Designing a minibinder against Toll-like receptor 6

The target is Toll-like receptor 6 from oysters (Ostreidae), possibly a single domain of it: MHVSNSDEFRFDAFVSYTEEDYQLACITFYQALTSLGFKISLPDKDFLPGISKSEQLLQCIDQSRKVVIIVTESFLENGWNSYAVQMVVTHAFHNQRERSIIVVIKDDISIARLPRDLKYIWWSIVSIRWPDGNEDLNKFWEEIVAALRTD

The starting binder is: HRRRRRAAGADARARRRRMLMFFLFMLLAQLRKVLRRAENGGDPEVVRKEYDEVKELLEELVAEIAADQ

Modelled complex:
């Protein structure tokens, strides 16, 4: 008998990203973490016809222990992403789980340019910068893994 | 019906007000941390930069709260 209470969350993390960053999110980030054994949800990858994006977003957030938001210049240019951040932050507020939010920042983006709900809680959430072309990738992945394993 | 829409709108506004108060609490908590760092001998240039960032966000949030009456 191997029923475990550790199955409380279907996913270790849900990853919110903008479609322009598909390669970064669905290939690079997803493959790295799943190769390490993490269960990762990507709503656009798991999309089912007949279910709204809003319902899938809420479902994935609720079923995930952590929420990773990949913020890039492209992410900031799409109003859907502002809505998605609002849903993530609202869910975290109602469950007192602000520390479940992990922001990965690519590009040089100031706090003032972040989506509104995110910038107001900035100092209480985990943020990790994506390394540029010559920086230590191993350190980046170690920080990501540590953030995913912290309750 | 229109009654259900009004009740949904009122509930949404109440949730928004609670979220705005939550954001205010978070920014005030951060401001307190910055001021403690100043009291504890933190680098004045770093402390001033952090203070200015939090203050700017607080002013933005207060304006949003005032507009939401």
């Amino acid at each position: 008998m191997h029923v475990s209470n550790s199955d409380e969350f279907r996913f270790d993390a849900f990853v919110s990203y903008t479609e322009e960053d598909y390669q970064l999110a669905c290939i690079t980030f997803y493959q790295a973490l799943t190769s390490l054994g993490f269960k990762i949800s990507l709503p656009d990858k798991d999309f089912l016809p007949g279910i709204s994006k809003s319902e899938q977003l809420l479902q994935c957030i609720d079923q995930s222990r952590k929420v990773v938001i990949i913020v890039t210049e492209s992410f900031l240019e799409n109003g859907w992403n502002s809505y998605a951040v609002q849903m993530v932050v609202t869910h975290a507020f109602h469950n007192q789980r602000e520390r479940s939010i992990i922001v990965v920042i690519k590009d040089d983006i100031s706090i003032a340019r972040l989506p509104r709900d995110l910038k107001y809680i900035w100092w209480s959430i985990v943020s990790i910068r994506w390394p540029d072309g010559n920086e230590d990738l191993n350190k980046f992945w170690e920080e990501i893994v540590a953030a995913l394993r912290t309750d | 019906h229109r009654r259900r829409r009004r009740a949904a709108g009122a509930d949404a506004r109440a949730r928004r007000r609670r979220m705005l108060m939550f954001f205010l609490f978070m920014l005030l908590a951060q401001l307190r941390k910055v001021l403690r760092r100043a009291e504890n001998g933190g680098d004045p240039e770093v402390v001033r930069k952090e203070y200015d960032e939090v203050k700017e966000l607080l002013e933005e949030l207060v304006a949003e709260i005032a507009a939401d009456q």

All structures and effects described here come from a structural model and are unverified predictions.

1. Would Arg16Trp/Gln30Asp disrupt binding to the target? Yes, predicted binding is severely disrupted. In the starting design, the binder's first helix holds Arg16 near the target's similarly charged Arg116, and Gln30 against the target's Trp123. The variant has no reliable docked arrangement. Tryptophan removes a possible repulsion but adds bulk, while aspartate puts a short, charged group beside an aromatic ring; either could be responsible. The starting design remains the incumbent, the best so far and the basis for the next variant.

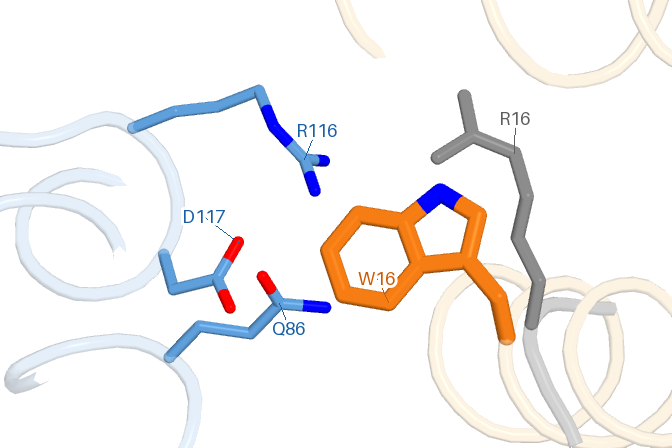
Arg16Trp laid onto the earlier design's pose near target Gln86, Arg116 and Asp117, with the old side chain gray, the new one orange and target residues blue. Here and below, any dashes link polar atoms that lie close in one sampled model; the description keeps to bonds found in a majority of the models.

2. Which direction does binding move with Met26Tyr/Gln30Val? Downward, by prediction. Met26, in the first helix, only grazes the target's Tyr120, Ile121 and Ser124, and the model cannot place the variant with confidence. A rigid tyrosine may not fit where flexible methionine does, or valine may be too short to replace Gln30 against Trp123. Neither edit is kept.

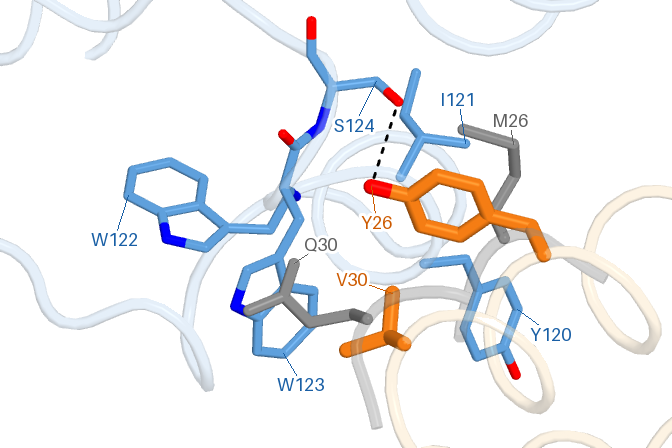
Met26Tyr/Gln30Val with the target stretch from Tyr120 to Ser124.

3. How would you characterise the impact of Phe23Ile/Glu53Ala on the bound state? The modelled bound state is destabilised. The binder's Phe23 lies against target Val89, Asp117, Tyr120 and Ile121. Isoleucine keeps the last two and picks up Phe93, but loses Val89 and Asp117. In the second helix, position 53 stays marginal as alanine. Neighbours shift too: binder Arg16 gains a salt bridge to Asp117, while Phe22 and Leu27 lose some packing. The broad ring probably fills this mostly hydrophobic site better, and the incumbent stands.

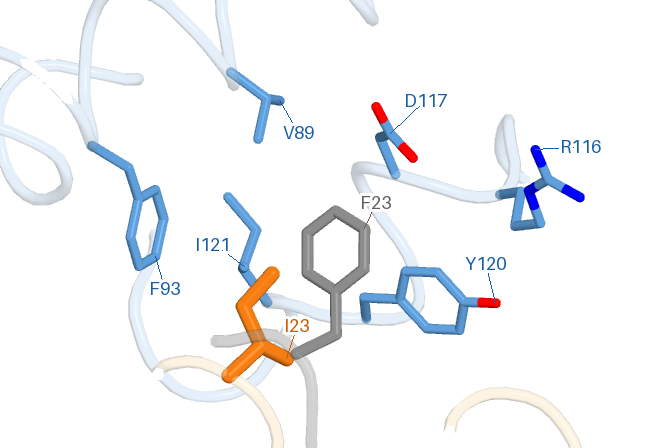
Phe23Ile among target Val89, Phe93, Asp117, Tyr120 and Ile121.

4. Does the Glu53Leu/Leu61Ile/Asp68Leu variant enhance binding to the target? No, it sharply reduces predicted binding, and no dependable complex emerges. All three positions are in the second helix: Glu53 brushes target Ile111 and Trp123, Leu61 rests on Tyr120, and Asp68 has no lasting partner. The old contacts do not reveal which edit does the damage, and all are dropped.

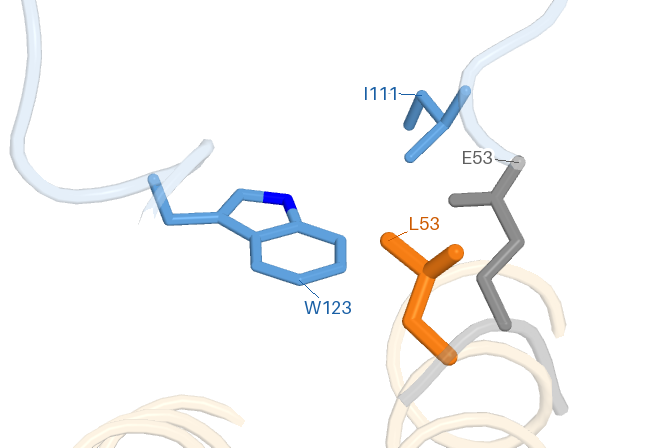
Glu53Leu laid onto the earlier design's pose beside target Ile111 and Trp123.

5. Would Glu60Trp/Glu64Val disrupt binding? Yes, binding is expected to suffer badly. The second helix's Glu60 forms a salt bridge with target Lys119, while Glu64 forms one with Arg116 and hydrogen-bonds to Tyr120. The hydrophobic replacements can do neither job, which plausibly explains why the variant finds no settled position. The incumbent keeps both acids.

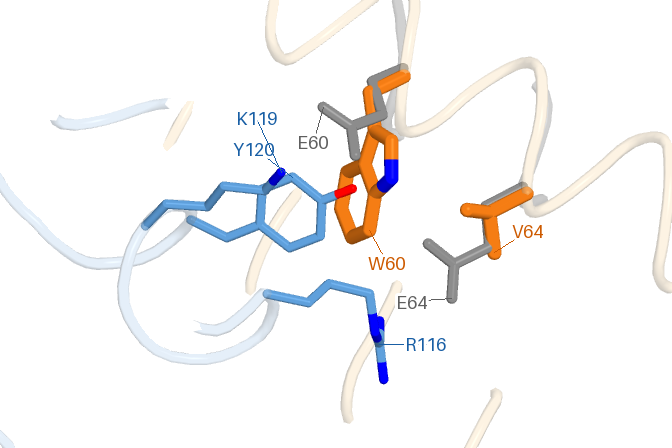
Glu60Trp/Glu64Val laid onto the earlier design's pose near target Arg116, Lys119 and Tyr120.

6. Which way does binding move with Phe22Trp/Phe23Met? Steeply downward in the model, which offers no trustworthy pose. The binder's Phe22 sits against target Phe93, Glu98 and Ile121, next to the site that Phe23 fills. Both replacements are hydrophobic, so shape may be the issue: tryptophan needs more room, and methionine lacks a flat face. Both phenylalanines stay.

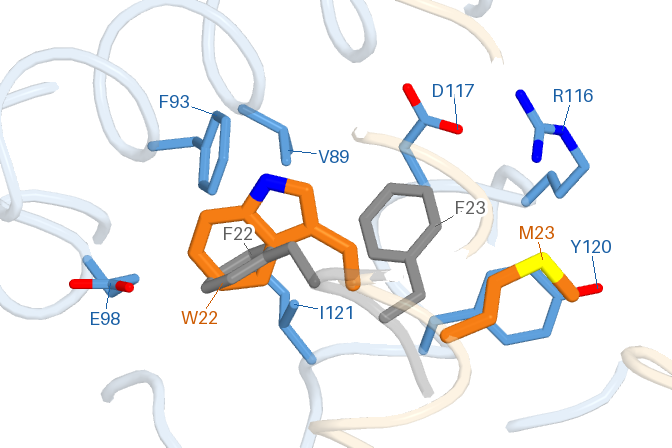
Phe22Trp/Phe23Met laid onto the earlier design's pose among target Val89, Phe93, Glu98, Tyr120 and Ile121.

7. What impact does Glu60Leu/Glu64Lys have on the bound state? The computed bound state is greatly destabilised, with no convincing arrangement of the two proteins. Leucine cannot pair with target Lys119, and lysine would bring a positive charge toward Arg116. This second removal of both acids suggests that the target's basic patch needs a negative partner. The variant is set aside.

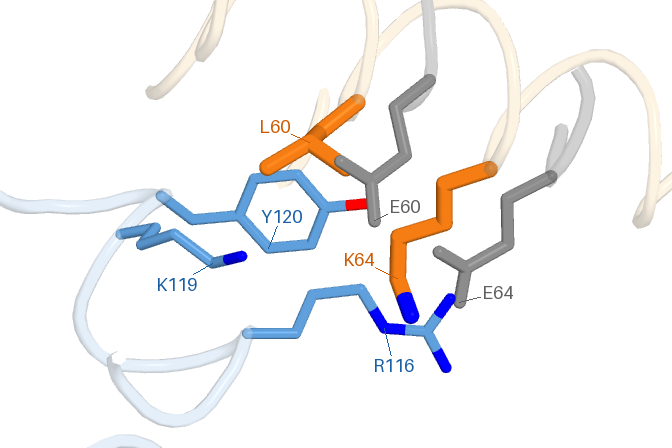
Glu60Leu/Glu64Lys with target Arg116, Lys119 and Tyr120.

8. Does Gln30Lys/Leu57Ile/Glu64Asp enhance binding? Yes, it greatly enhances predicted binding. Lys30 lies against target Trp123, as glutamine did. Ile57, in the second helix, keeps leucine's contacts with Lys119 and Trp123 and adds Tyr120. Asp64 preserves the salt bridge to Arg116 and the hydrogen bond to Tyr120, but now rests against the tyrosine rather than the arginine. Elsewhere, binder Leu20 reaches Tyr120 and Arg16 pairs with Asp117, although Phe22 and Phe23 shed some contacts. Closer enclosure of Tyr120 is a plausible reason for the gain, but no single edit can be credited. This variant becomes the incumbent.

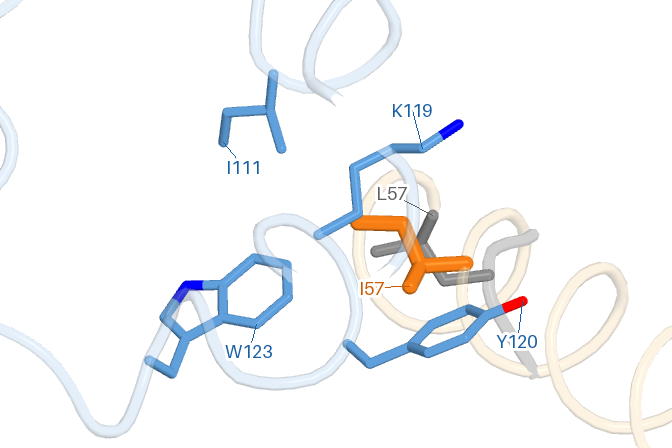
Leu57Ile with target Ile111, Lys119, Tyr120 and Trp123.

9. Would Glu53Leu/Leu58Ile disrupt binding? No, binding is predicted to improve. In the incumbent, Glu53 leans on target Trp123; leucine keeps that contact and extends to Ile111 and Ala112, a nonpolar surface that should suit it better than a charged group. Position 58, also in the second helix, has no steady target contact before or after. Binder Arg16 additionally meets Gln86, and Phe23 meets Phe93. Leu53 is the likelier contributor, though it is not isolated, and its showing in variant 4 suggests that context matters. Both edits enter the new incumbent.

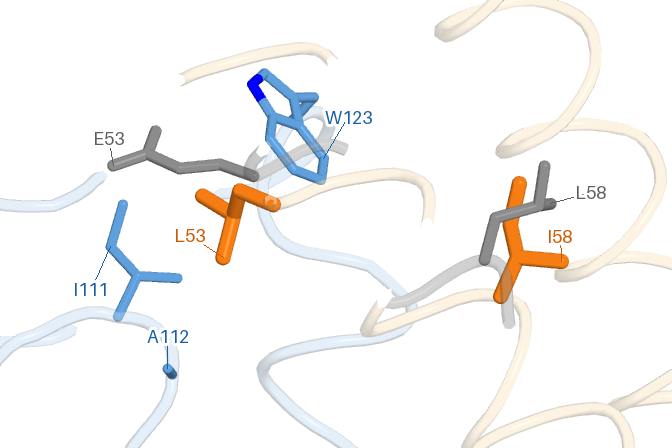
Glu53Leu/Leu58Ile with target Ile111, Ala112 and Trp123.

10. In which direction does Arg15Ala/Glu56Leu/Leu61Ile move binding? Nowhere much; predicted binding stays about flat. Alanine gives up the faint touch of the first helix's Arg15 on target His94. In the second helix, Leu56 makes firmer contact with Ala112 than glutamate did, Ile61 rests on Tyr120 as leucine did, and Glu60 also meets that tyrosine. These changes may be individually minor or may cancel out. The incumbent is retained.

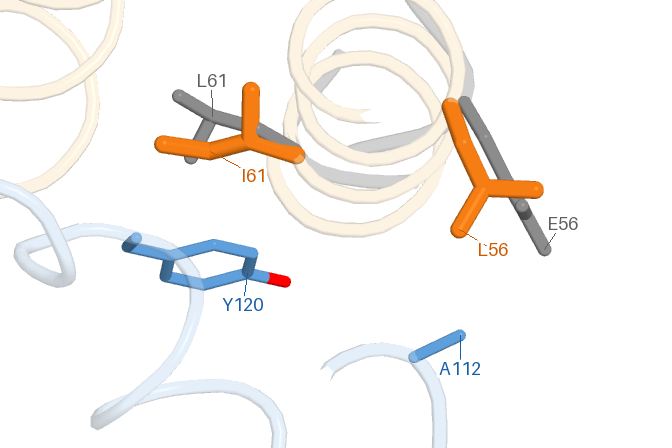
Glu56Leu/Leu61Ile beside target Ala112 and Tyr120.

11. How does Phe23Leu/Phe25Arg affect the bound state? It is destabilised in the model. Phe23 now spans target Val89, Phe93, Tyr120 and Ile121, whereas leucine reaches only Phe93 and Ile121. Binder Leu53 also loses Ala112, while Glu60 gains contact with Arg116. Position 25, in the first helix, has no steady hold on the target either way. The smaller side chain at 23 is thus the likelier cause, echoing variant 3. Neither edit is adopted.

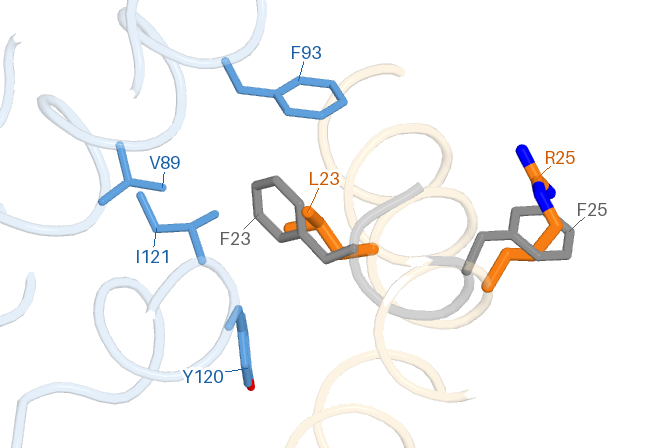
Phe23Leu/Phe25Arg with target Val89, Phe93, Tyr120 and Ile121.

12. Does the Phe22Gln/Glu60Asp/Leu61Ile variant strengthen binding? No, it reduces computed binding. Gln22 still lies against target Phe93, Asp60 still pairs with Lys119, and Ile61 still meets Tyr120, so the contacts leave the decline unexplained. Glutamine may be a poorer partner for an aromatic ring, or the shorter acid may form a less comfortable salt bridge. The incumbent stays.

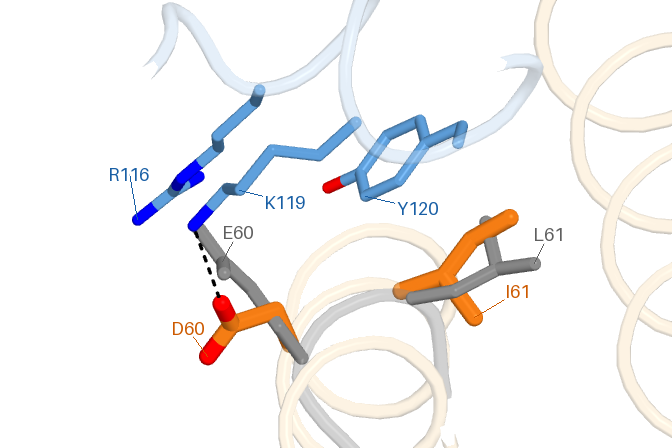
Glu60Asp/Leu61Ile near target Arg116, Lys119 and Tyr120.

13. Would Arg16Gln/Leu27Trp/Glu60Gln disrupt binding? Yes, the prediction is a large loss. The two glutamines forfeit the salt bridges to target Asp117 and Lys119, although Gln60 finds Arg116 and Tyr120. In the first helix, Trp27 keeps leucine's contact with Trp123, adds Trp122 and hydrogen-bonds to the backbone of Tyr120. Meanwhile binder Leu53, Val54 and Ile57 all lose Trp123. The bulky ring may be crowding out the second helix, so its new contacts could come at a high price. The edits are discarded.

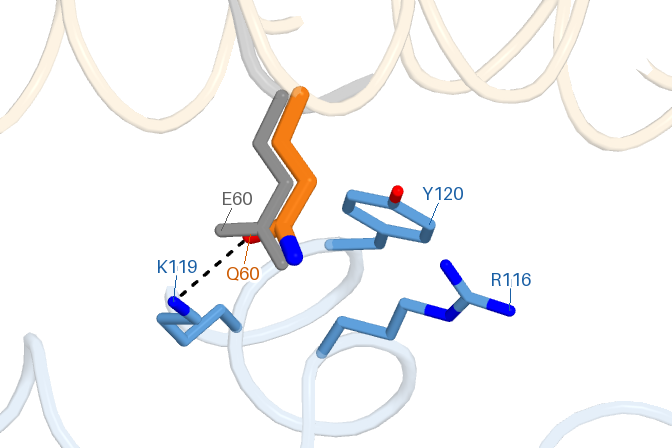
Glu60Gln with target Arg116, Lys119 and Tyr120.

14. Where does binding go with Phe22Tyr/Val54Ile/Glu60Tyr? Far downward, by prediction, and the binder's placement becomes uncertain. Tyr22 adds a hydroxyl to the ring facing target Phe93, Ile54 enlarges a second-helix side chain touching Trp123, and Tyr60 removes the charge that pairs with Lys119. Crowding, the lost salt bridge or both could account for it. The incumbent is unchanged.

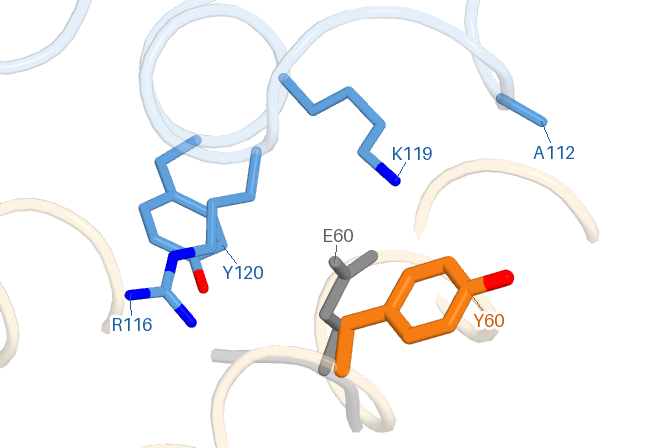
Glu60Tyr laid onto the earlier design's pose near target Ala112, Arg116, Lys119 and Tyr120.

15. How would you characterise the effect of Phe23Gly/Leu61His on the bound state? The modelled bound state is heavily destabilised, and no credible pose remains. Glycine removes the whole ring that fills the site between target Val89, Phe93, Tyr120 and Ile121, and it also tends to weaken helices. Histidine replaces a nonpolar neighbour of Tyr120 with a more polar one. Both edits probably erode the hydrophobic centre of the interface, and neither is carried forward.

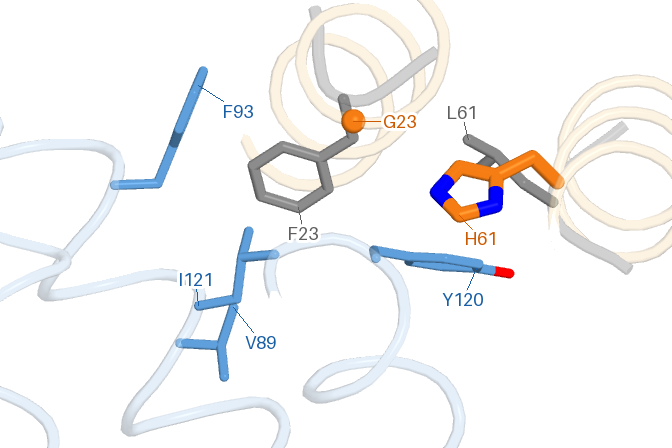
Phe23Gly/Leu61His with target Val89, Phe93, Tyr120 and Ile121.

16. Does Ile57Leu/Asp64Glu enhance binding? No, it markedly reduces expected binding. These edits reverse two of the three in variant 8, leaving Lys30 in place. Both positions stop packing against target Tyr120, though Glu64 keeps the hydrogen bond to it and the salt bridge to Arg116. Binder Leu20 loses Tyr120 too, Arg16 loses Gln86, and Phe23 loses Phe93. Even relieving Asp64's closeness to the target's negative Asp117 does not compensate. Ile57, Asp64 or the two together therefore matter, probably by seating the binder around Tyr120, and both are retained.

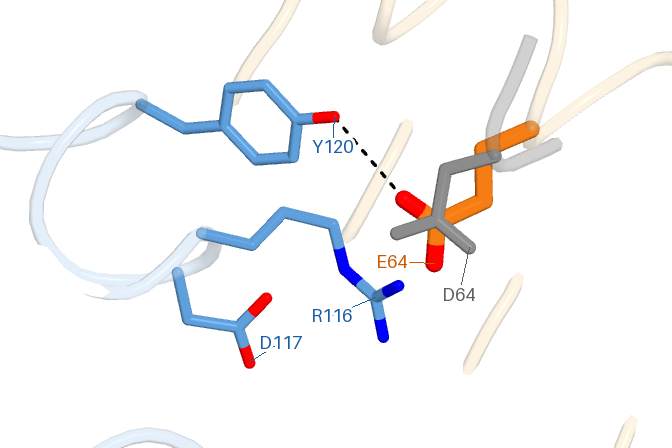
Asp64Glu beside target Arg116, Asp117 and Tyr120.

17. Would Arg16Leu/Leu53Ile disrupt binding? Yes, predicted binding weakens. Leu16 has no stable target contact, giving up arginine's packing on Gln86 and its salt bridge to Asp117. Ile53 holds on to target Ile111 and Trp123 but misses Ala112. Each edit removes something, so the cost may be shared, and the incumbent holds.

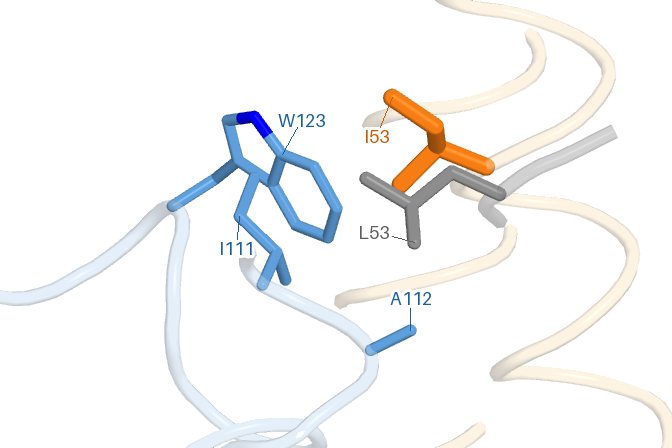
Leu53Ile with target Ile111, Ala112 and Trp123.

18. Which direction does binding take with Leu27Met/Leu61Ile? Sharply downward in the model. Met27 still touches target Trp123, Ile61 still touches Tyr120, and binder Glu60 even gains a backbone hydrogen bond to Tyr120, so the contacts do not explain the drop. Because Leu61Ile is tolerated in variant 10, suspicion falls on the more flexible methionine, though that edit is not tested alone. Neither is kept.

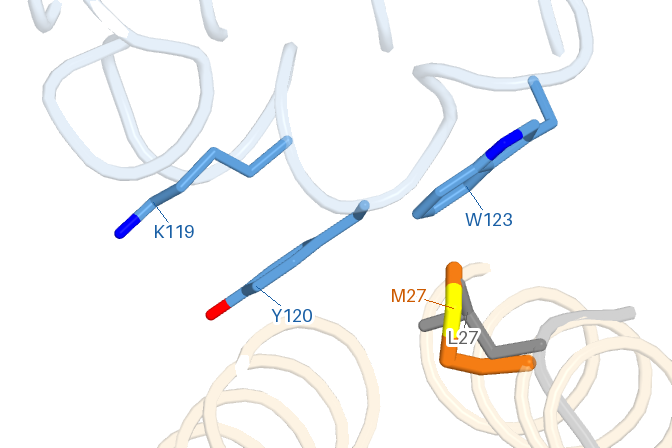
Leu27Met near target Lys119, Tyr120 and Trp123.

The best design overall is variant 9, which carries Gln30Lys/Glu53Leu/Leu57Ile/Leu58Ile/Glu64Asp. It has a confidently modelled interface and is predicted to bind far better than the start. Its sequence is: HRRRRRAAGADARARRRRMLMFFLFMLLAKLRKVLRRAENGGDPEVVRKEYDLVKEIIEELVADIAADQ

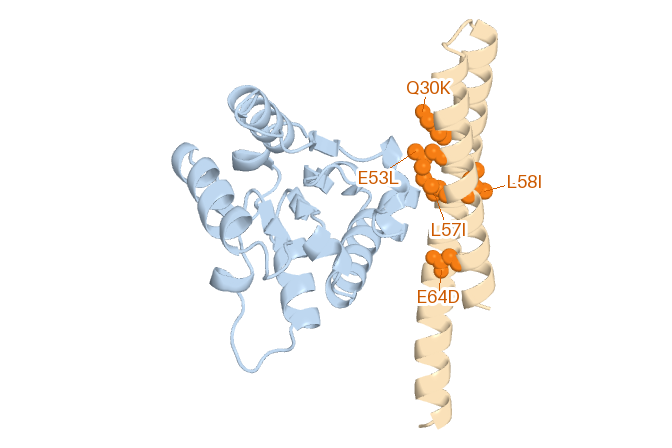
The final complex, with the target pale blue, the binder pale orange and side chains that differ from the start shown as orange spheres.

For this target, the predictions favor two helices that together enclose its Tyr120 and Trp123. Binder Leu20, Phe23, Ile57, Leu61 and Asp64 surround the tyrosine. Leu27, Lys30, Leu53, Val54 and Ile57 surround the tryptophan, with Leu53 also covering target Ile111 and Ala112. Binder Met19, Phe22 and Phe23 cover the target's Phe93. Shape appears to matter as much as hydrophobicity: the model prefers phenylalanine at 22 and 23, leucine at 27 and 53, and isoleucine at 57 together with aspartate at 64.

Around that centre, the predictions favor matched charges: binder Arg16 with target Asp117, Glu60 with Lys119, and Asp64 with Arg116. They argue against removing those charges, shrinking position 23, or adding bulk at 22 or 27. Every variant combines several edits, so these preferences are inferred from patterns across variants.